Nanobody substitutions against the anti-sigma F factor antagonist

The target is the anti-sigma F factor antagonist from Bacillales Family X. Incertae Sedis.

Target sequence: MFALETEKRDQVLIVRLSGELDHHTAPELRTALDRAIDGDGVRDIVLNLSALSFMDSSGIGVLLGRYKKVQSVGGRLVVCGLGPTVRRIFELAGLLKILTVAASEAEALDALGVA

Starting nanobody, numbered sequentially along the chain: EVQLQESGGGLVQAGGSLRLSCAASGRTDSIIFMGWFRQAPGKEREFVAEIIVVYGRTYYADSVKGRFTISRDNAKNTVYLQMNSLKPEDTAVYYCAAYAPGEIFEIYWGQGTQVTVSS

Computed backbone of the complex, before any changes:
Amino acid sequence: MFALETEKRDQVLIVRLSGELDHHTAPELRTALDRAIDGDGVRDIVLNLSALSFMDSSGIGVLLGRYKKVQSVGGRLVVCGLGPTVRRIFELAGLLKILTVAASEAEALDALGVA
Amino acid sequence: EVQLQESGGGLVQAGGSLRLSCAASGRTDSIIFMGWFRQAPGKEREFVAEIIVVYGRTYYADSVKGRFTISRDNAKNTVYLQMNSLKPEDTAVYYCAAYAPGEIFEIYWGQGTQVTVSS
């Protein structure tokens, strides 16, 4: 059900999630992003949530933790493709004030100055 | 400025049941998740159960699934953990957690309540 797909373009990692990001699945995302930042020379992350149907507290924790981690190495994390349920969670949790949200991968790459 | 007060812990025989309560006060309308964690002596705090306030959806650790039930009373801003078929391995301090926006995303913890399951 949950799936994580990545595509690396120089120092930018595009991560596409599908399914639900919860206590069972959040560790996989955390590990993938940590590996990319720590070992693969990734500075910027585009997190495409267009196929993600739901998110709980652990999903938010991973996002915010990786947002801070990317910032610490001088990079940026941009989220895109929020569906209505995940957008509502973002609104309730106050994430729209913290995270950069783009409509699409193309807009996210534009915001990073890559495209 | 969310305060959490747990109650309901105690000593119980294996196979027995116990119900924990966690009352929230303060900025309770900002809480978006509530849940329970536990910590046995010498171990790290581990996830037990969570309820997503706006959707009522629940999640459980595999070790408690089918035995524990989390529920919520919105009128009292209280979450409950009904623990059935208790095992000595369930012995731990149980902590209530509430998740709400703050400067970033804030986690508020209760003081903990001891659950001891004897064989």

All structures and outcomes described here are computed predictions, and none has been measured.

1. With the starting nanobody as the reference, what do I32G in CDR1 and I52L in CDR2 do? They are predicted to weaken binding greatly. I32 rests against target L92 and A93, and I52 against target F54 and D56. Glycine removes one hydrophobic side chain and leucine reshapes the other, so lost packing is plausible, though the new complex cannot be modelled reliably.

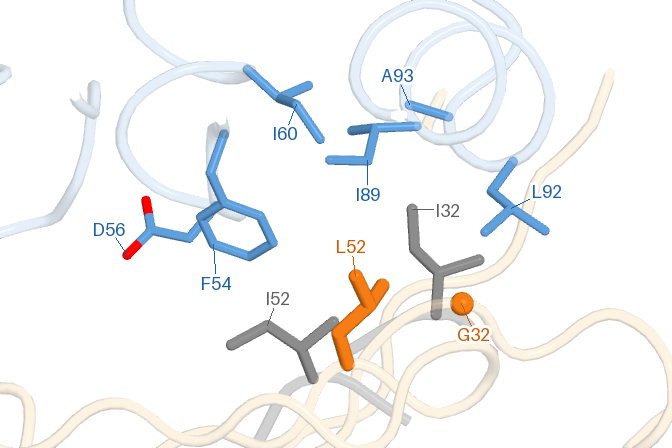
I52L and I32G near target F54, D56, L92 and A93, with old side chains gray, new ones orange and target residues blue. In every panel, a dashed line is a polar contact in that particular model; a bond that most other predictions lack is treated as absent in the text.

2. How does F33L in CDR1 fare alongside F105Y in CDR3? The predicted effect is strongly negative. Both phenylalanines meet target I60, with F33 also reaching target D56 and S57, and F105 target L64 and A93. No dependable pose emerges. Leucine may cover less surface than the ring, and tyrosine may bring a hydroxyl into a nonpolar patch.

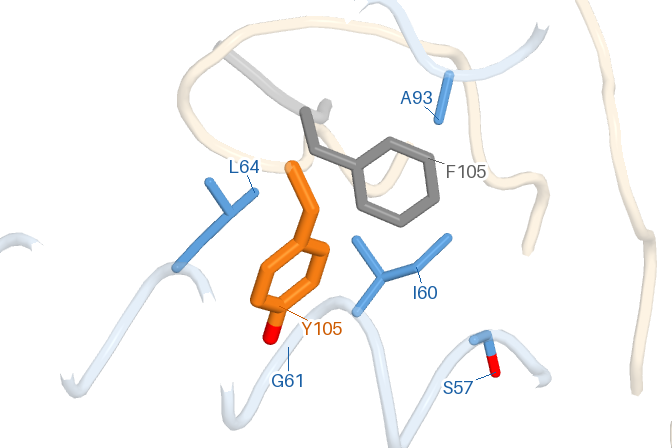
F105Y, overlaid on the reference pose, near target I60, L64 and A93.

3. What happens when F33R is paired with R57N in CDR2? Predicted binding is much weaker. In the reference, R57 forms a salt bridge with target E20 and lies against target F54. Short, neutral asparagine cannot keep that bridge, while R33 would put a charge beside target I60. Either could explain why the nanobody has no convincing placement.

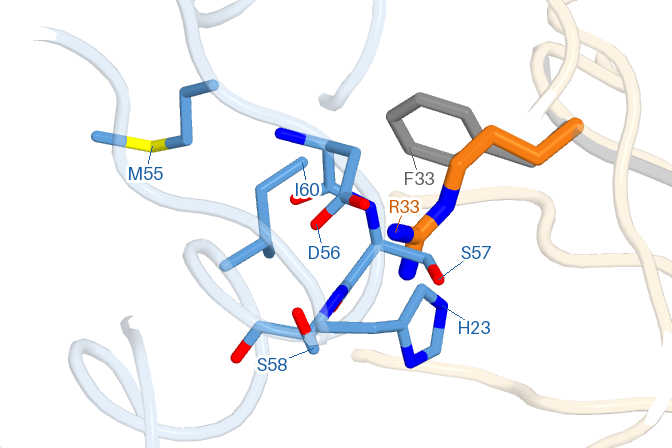
F33R, overlaid on the reference pose, near target D56, S57 and I60.

4. Does binding change with I32M and the CDR3 substitution I104H? It is predicted to weaken sharply. I32 contacts target L92 and A93, while I104 contacts target L64 and I98. The new contacts are uncertain, but flexible methionine and polar histidine may fit these hydrophobic surfaces less well than compact, branched side chains.

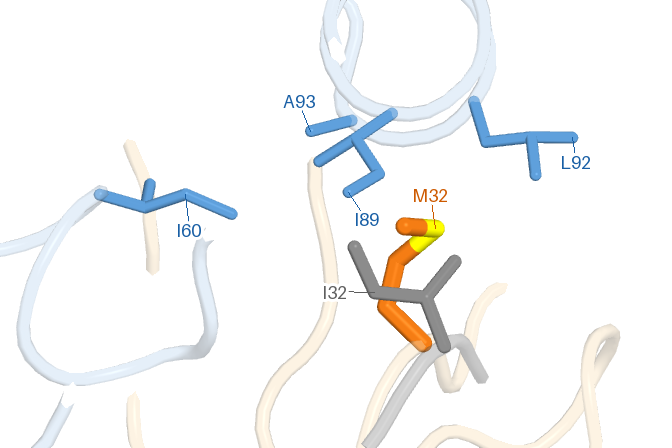
I32M near target I60, I89, L92 and A93.

5. What follows from E50L and R57K, both in CDR2? The pair has a large negative predicted effect. E50 hydrogen-bonds to target H23 and S57, despite lying near the like charge of target D56. Leucine removes the repulsion but cannot make those bonds, and lysine keeps the charge of R57 with a different shape. Without a reliable pose, the costs cannot be separated.

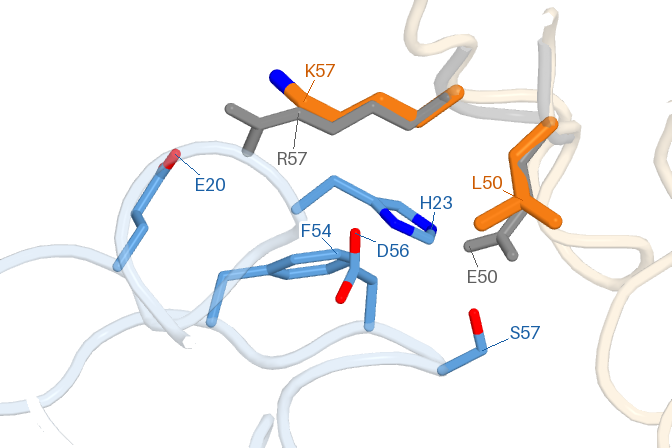
E50L and R57K, overlaid on the reference pose, near target E20, H23, D56 and S57.

6. How do F33P and the CDR2 substitution Y59L compare with the reference? They are predicted to weaken binding. The rings of F33 and Y59 both touch target D56, and Y59 also lies against target D22. Losing this broad aromatic coverage may be the cause, although the new arrangement is unresolved.

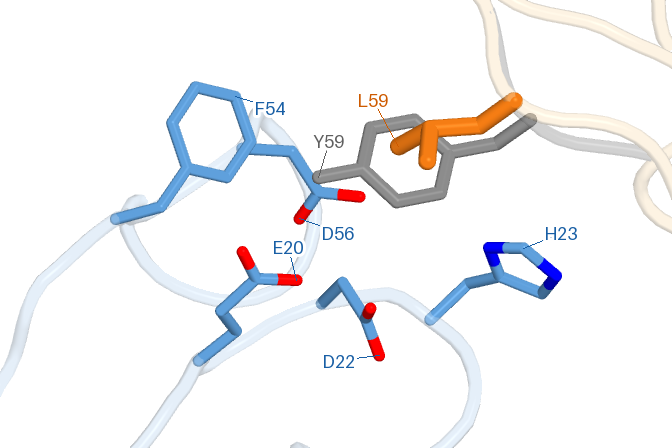
Y59L near target E20, D22, F54 and D56.

7. What is the effect of E50R with I52V? Modelled binding becomes far weaker. Arginine might seem a good partner for target D56, but it is longer than E50 and reverses the charge that meets target H23 and S57. Valine shortens the side chain beside target F54 and D56. Disrupted hydrogen bonding is a reasonable guess, with no trustworthy structure to confirm it.

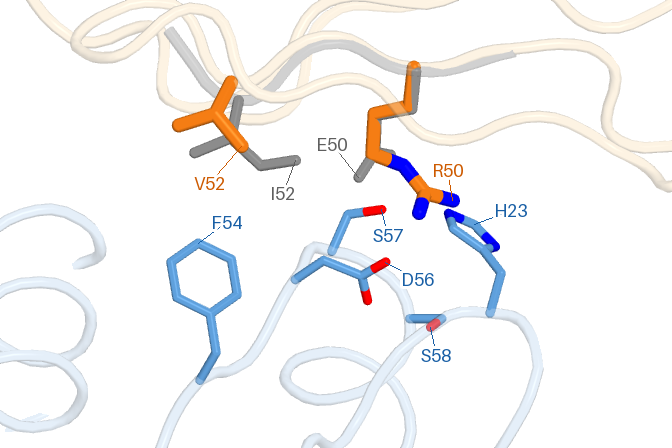
E50R and I52V, overlaid on the reference pose, near target H23, F54, D56 and S57.

8. What about the CDR2 neighbours V54A and Y55E? They are predicted to weaken binding severely. Nanobody V54 touches target L92, and Y55 lies across target F54, T85 and I89. The new geometry is uncertain, but alanine offers less surface, and glutamate probably suits this largely nonpolar patch poorly.

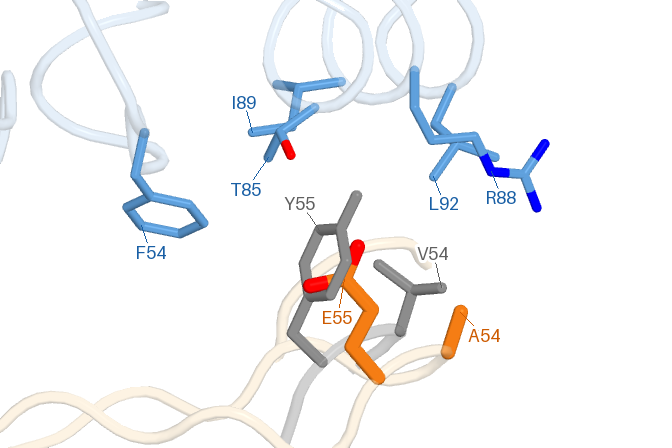
Y55E and V54A near target F54, T85, R88, I89 and L92.

9. How does Y55F fare with P101N in CDR3? The predicted effect is negative. The ring facing target F54, T85 and I89 loses only its hydroxyl, while the rigid proline against target A93 becomes a more flexible, polar residue. The nanobody cannot be placed with confidence, so the contacts leave the loss unexplained.

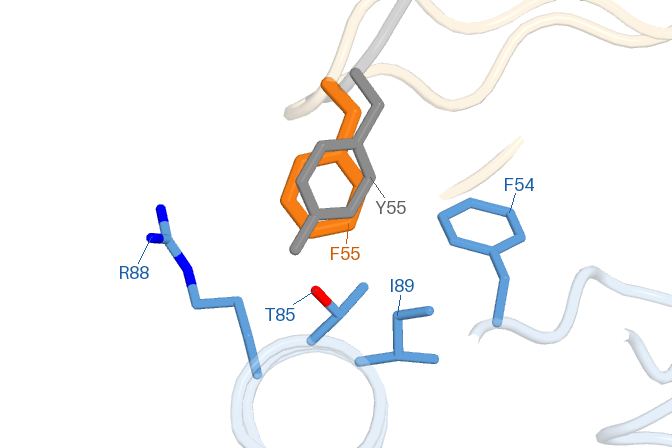
Y55F near target F54, T85, R88 and I89.

10. What do P101K and F105Y do together? They lower predicted binding steeply. P101 and F105 both meet target A93, and F105 extends to target I60 and L64. A charge and a hydroxyl may be costly to bury there, although no credible pose shows where they go.

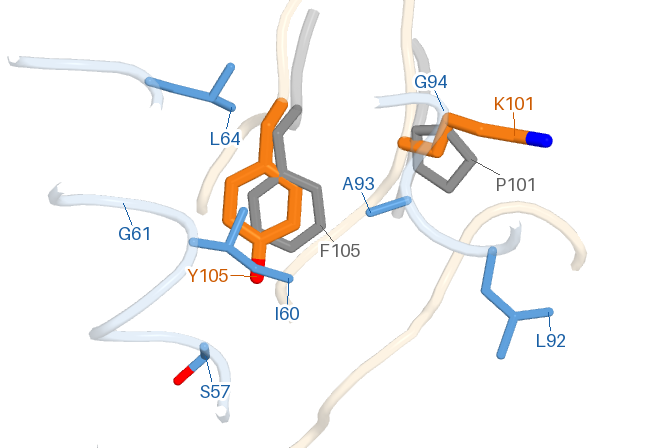
F105Y and P101K near target I60, L64, L92 and A93.

11. What comes of I32V with E103P in CDR3? The pair is predicted to strengthen binding, and this design becomes the reference. V32 keeps target L92 but loses target A93, and nanobody F105 loses target L64. Position 103 only grazes target I98 before and after. These contacts do not explain the gain; proline may steady the loop, or removing the charge may help.

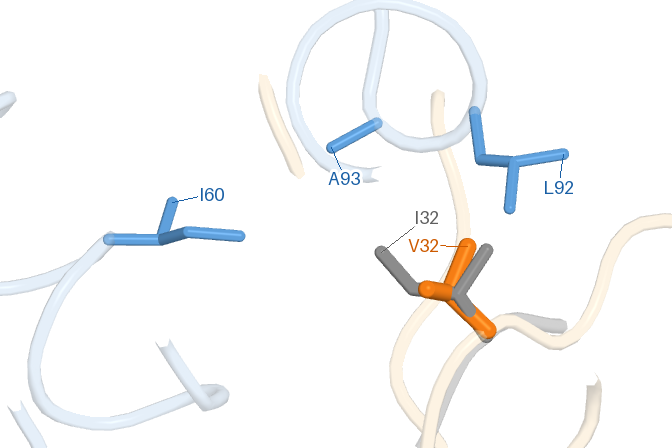
I32V near target I60, L92 and A93.

12. How do Y55F and P101N behave on this new reference? Again they are predicted to weaken binding. F55 keeps the tyrosine's partners and adds target R88. N101 retains target A93, packs against target L92 and hydrogen-bonds to its backbone. Nanobody I104 loses target I98, but the contacts overall offer no clear reason for the decline.

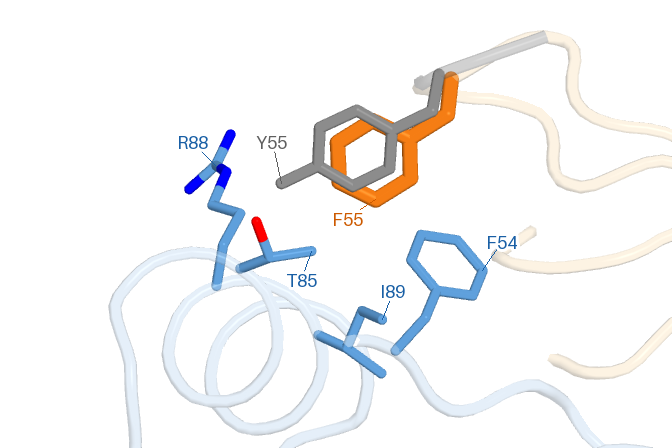
Y55F beside target F54, T85, R88 and I89.

13. What happens when CDR3 takes I104M and F105V? The predicted effect is large and negative. In the reference, I104 touches target I98, and F105 touches target I60 and A93. Valine may be too short to span the surface that the ring covers, but the pose is unsettled and methionine could also contribute.

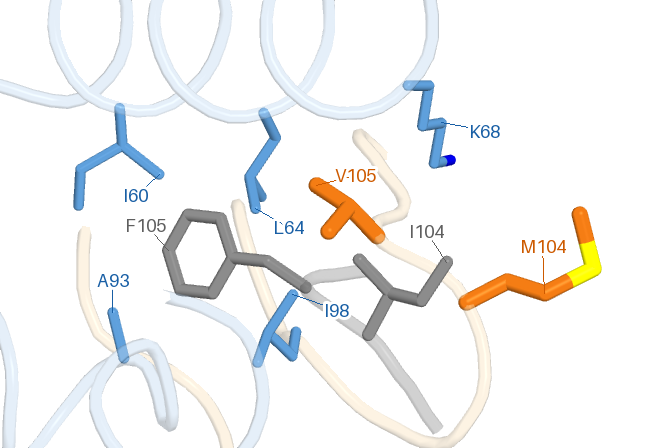
F105V and I104M near target I60, L64, A93 and I98.

14. How does F33L fare when its partner is R57W? Binding is predicted to be much weaker. The design gives up the ring against target D56, S57 and I60, along with the charge that pairs with target E20. No reliable complex results, which suggests that tryptophan's extra surface does not compensate.

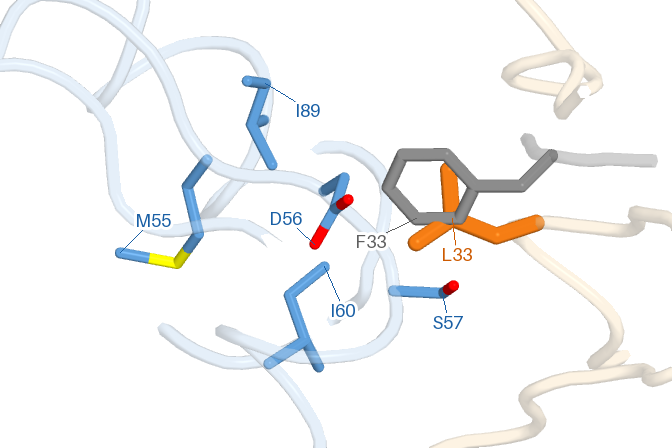
F33L near target M55, D56, S57 and I60.

15. What results from E50P with Y99H in CDR3? Predicted binding falls sharply. Both original residues engage target S57: E50 hydrogen-bonds to its side chain and backbone, and Y99 rests against it. Proline cannot reproduce those bonds and may distort the nanobody backbone, while histidine offers a smaller ring. The resulting contacts remain unknown.

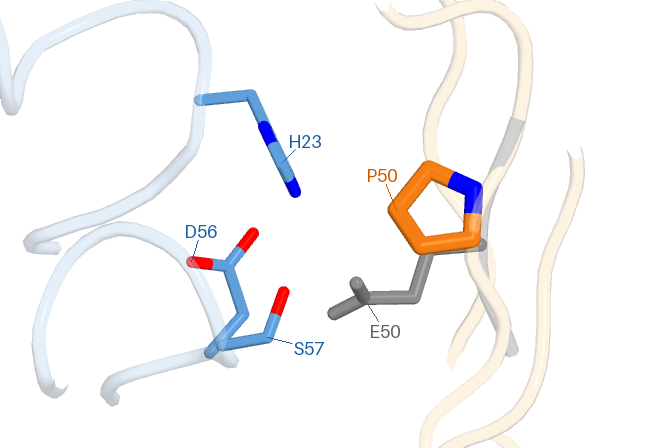
E50P, overlaid on the reference pose, near target H23, D56 and S57.

16. What does combining I52V with P101N do? It is predicted to strengthen binding greatly, and both substitutions enter the reference. V52 keeps target F54 and withdraws from target D56. Where proline touches only target A93, N101 also contacts target L92 and hydrogen-bonds to its backbone. Nanobody I104 loses target I98. The new bond and less crowding at the aspartate may work together, since each substitution also appears in weaker-ranked designs and neither is tested alone.

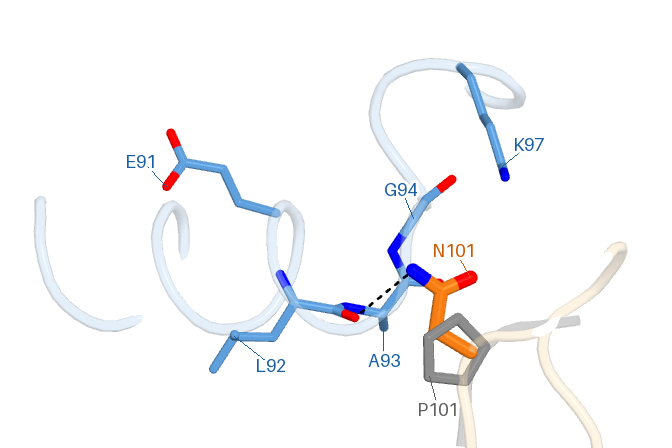
P101N near target E91, L92, A93 and G94.

17. How do F33Y and Y99S affect binding? Their predicted effect is negative. Y33 preserves the ring's contacts and adds a hydrogen bond to the backbone of target M55. However, S99 scarcely reaches target S57, against which Y99 packs, and nanobody Y55 loses target I89. The lost packing may outweigh the added bond.

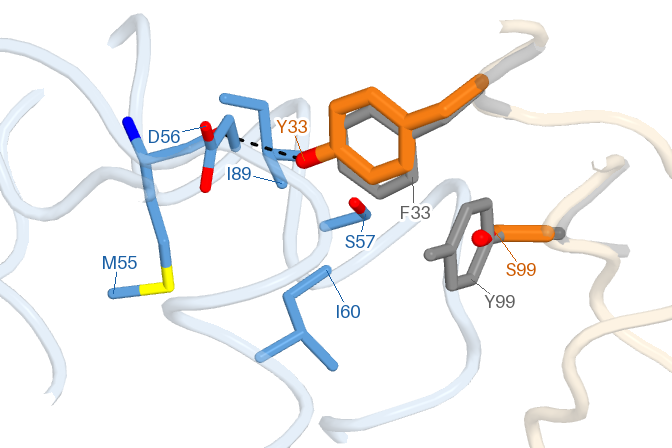
F33Y and Y99S near target M55, D56, S57 and I60.

18. What happens with Y55F and Y59K? They are predicted to strengthen binding, making this design the reference. Y59 lies against target D22, F54 and D56; K59 gives up the last of these but forms salt bridges with target E20 and D22. F55 keeps target T85, R88 and I89 while losing target F54. Charge pairing is a plausible source of the gain, though the two substitutions are not separated.

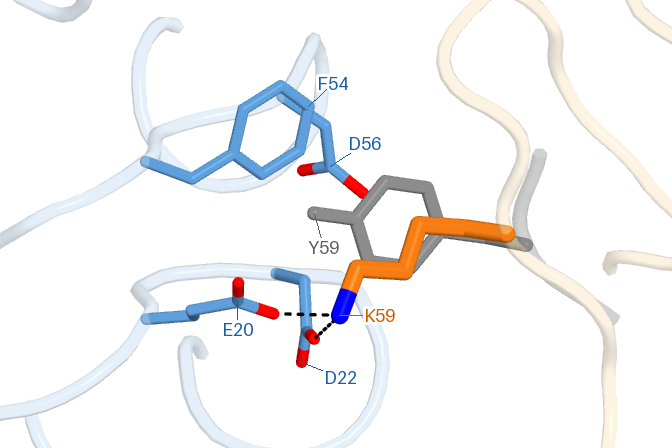
Y59K near target E20, D22, F54 and D56.

19. What do E50K and F105V do? They are predicted to weaken binding greatly, so the reference stands. Lysine could attract target D56, but cannot accept hydrogen bonds from target S57 as glutamate can. Valine removes the ring against target I60, L64 and A93. Either loss may matter, and no dependable pose distinguishes them.

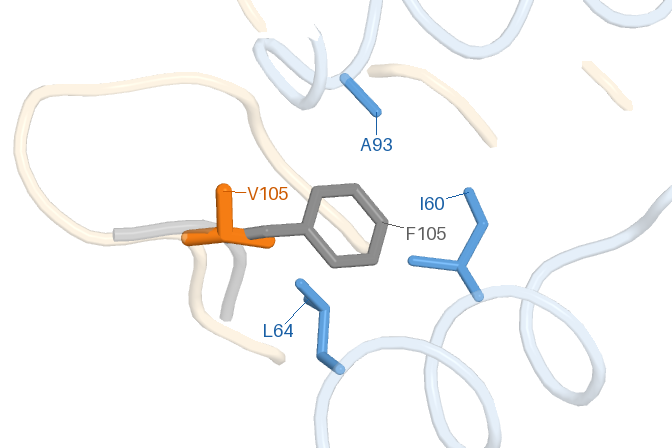
F105V, overlaid on the reference pose, near target I60, L64 and A93.

Design 18 is the best overall. It carries I32V, I52V, Y55F, Y59K, P101N and E103P, has a confidently modelled interface, and is predicted to bind far more strongly than the starting nanobody.

Its sequence: EVQLQESGGGLVQAGGSLRLSCAASGRTDSIVFMGWFRQAPGKEREFVAEIVVVFGRTKYADSVKGRFTISRDNAKNTVYLQMNSLKPEDTAVYYCAAYANGPIFEIYWGQGTQVTVSS

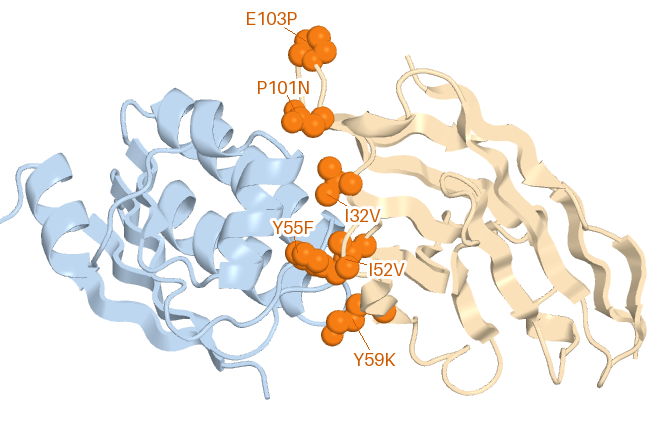
The whole final complex, with the target pale blue, the nanobody pale orange and side chains that differ from the start as orange spheres.

For this target, the predictions favor hydrophobic cover over its helices. Nanobody F33 and F105 share target I60, with F105 extending to target L64 and A93. Nanobody V32 and V54 meet target L92, and a ring at position 55 covers target T85, R88 and I89. Nanobody Y99 rests on target S57, while framework F47 meets target H23 and the backbone of nanobody Y60 bonds to target H24.

They also favor well-placed polar groups: positive residues at nanobody positions 57 and 59 facing the acidic loop at target E20 and D22, glutamate at 50 bonding to target S57, and asparagine at 101 bonding to the backbone of target L92. That asparagine is favored together with valine at 52, as proline at 103 is with valine at 32.

The predictions argue against replacing nanobody E50 or R57, removing the rings at 33, 55 or 105, shrinking Y99, or adding a hydroxyl to F105. Because every design changes a pair of residues, these cautions are best supported at 33, 50, 57 and 105, where predicted losses recur with different partners.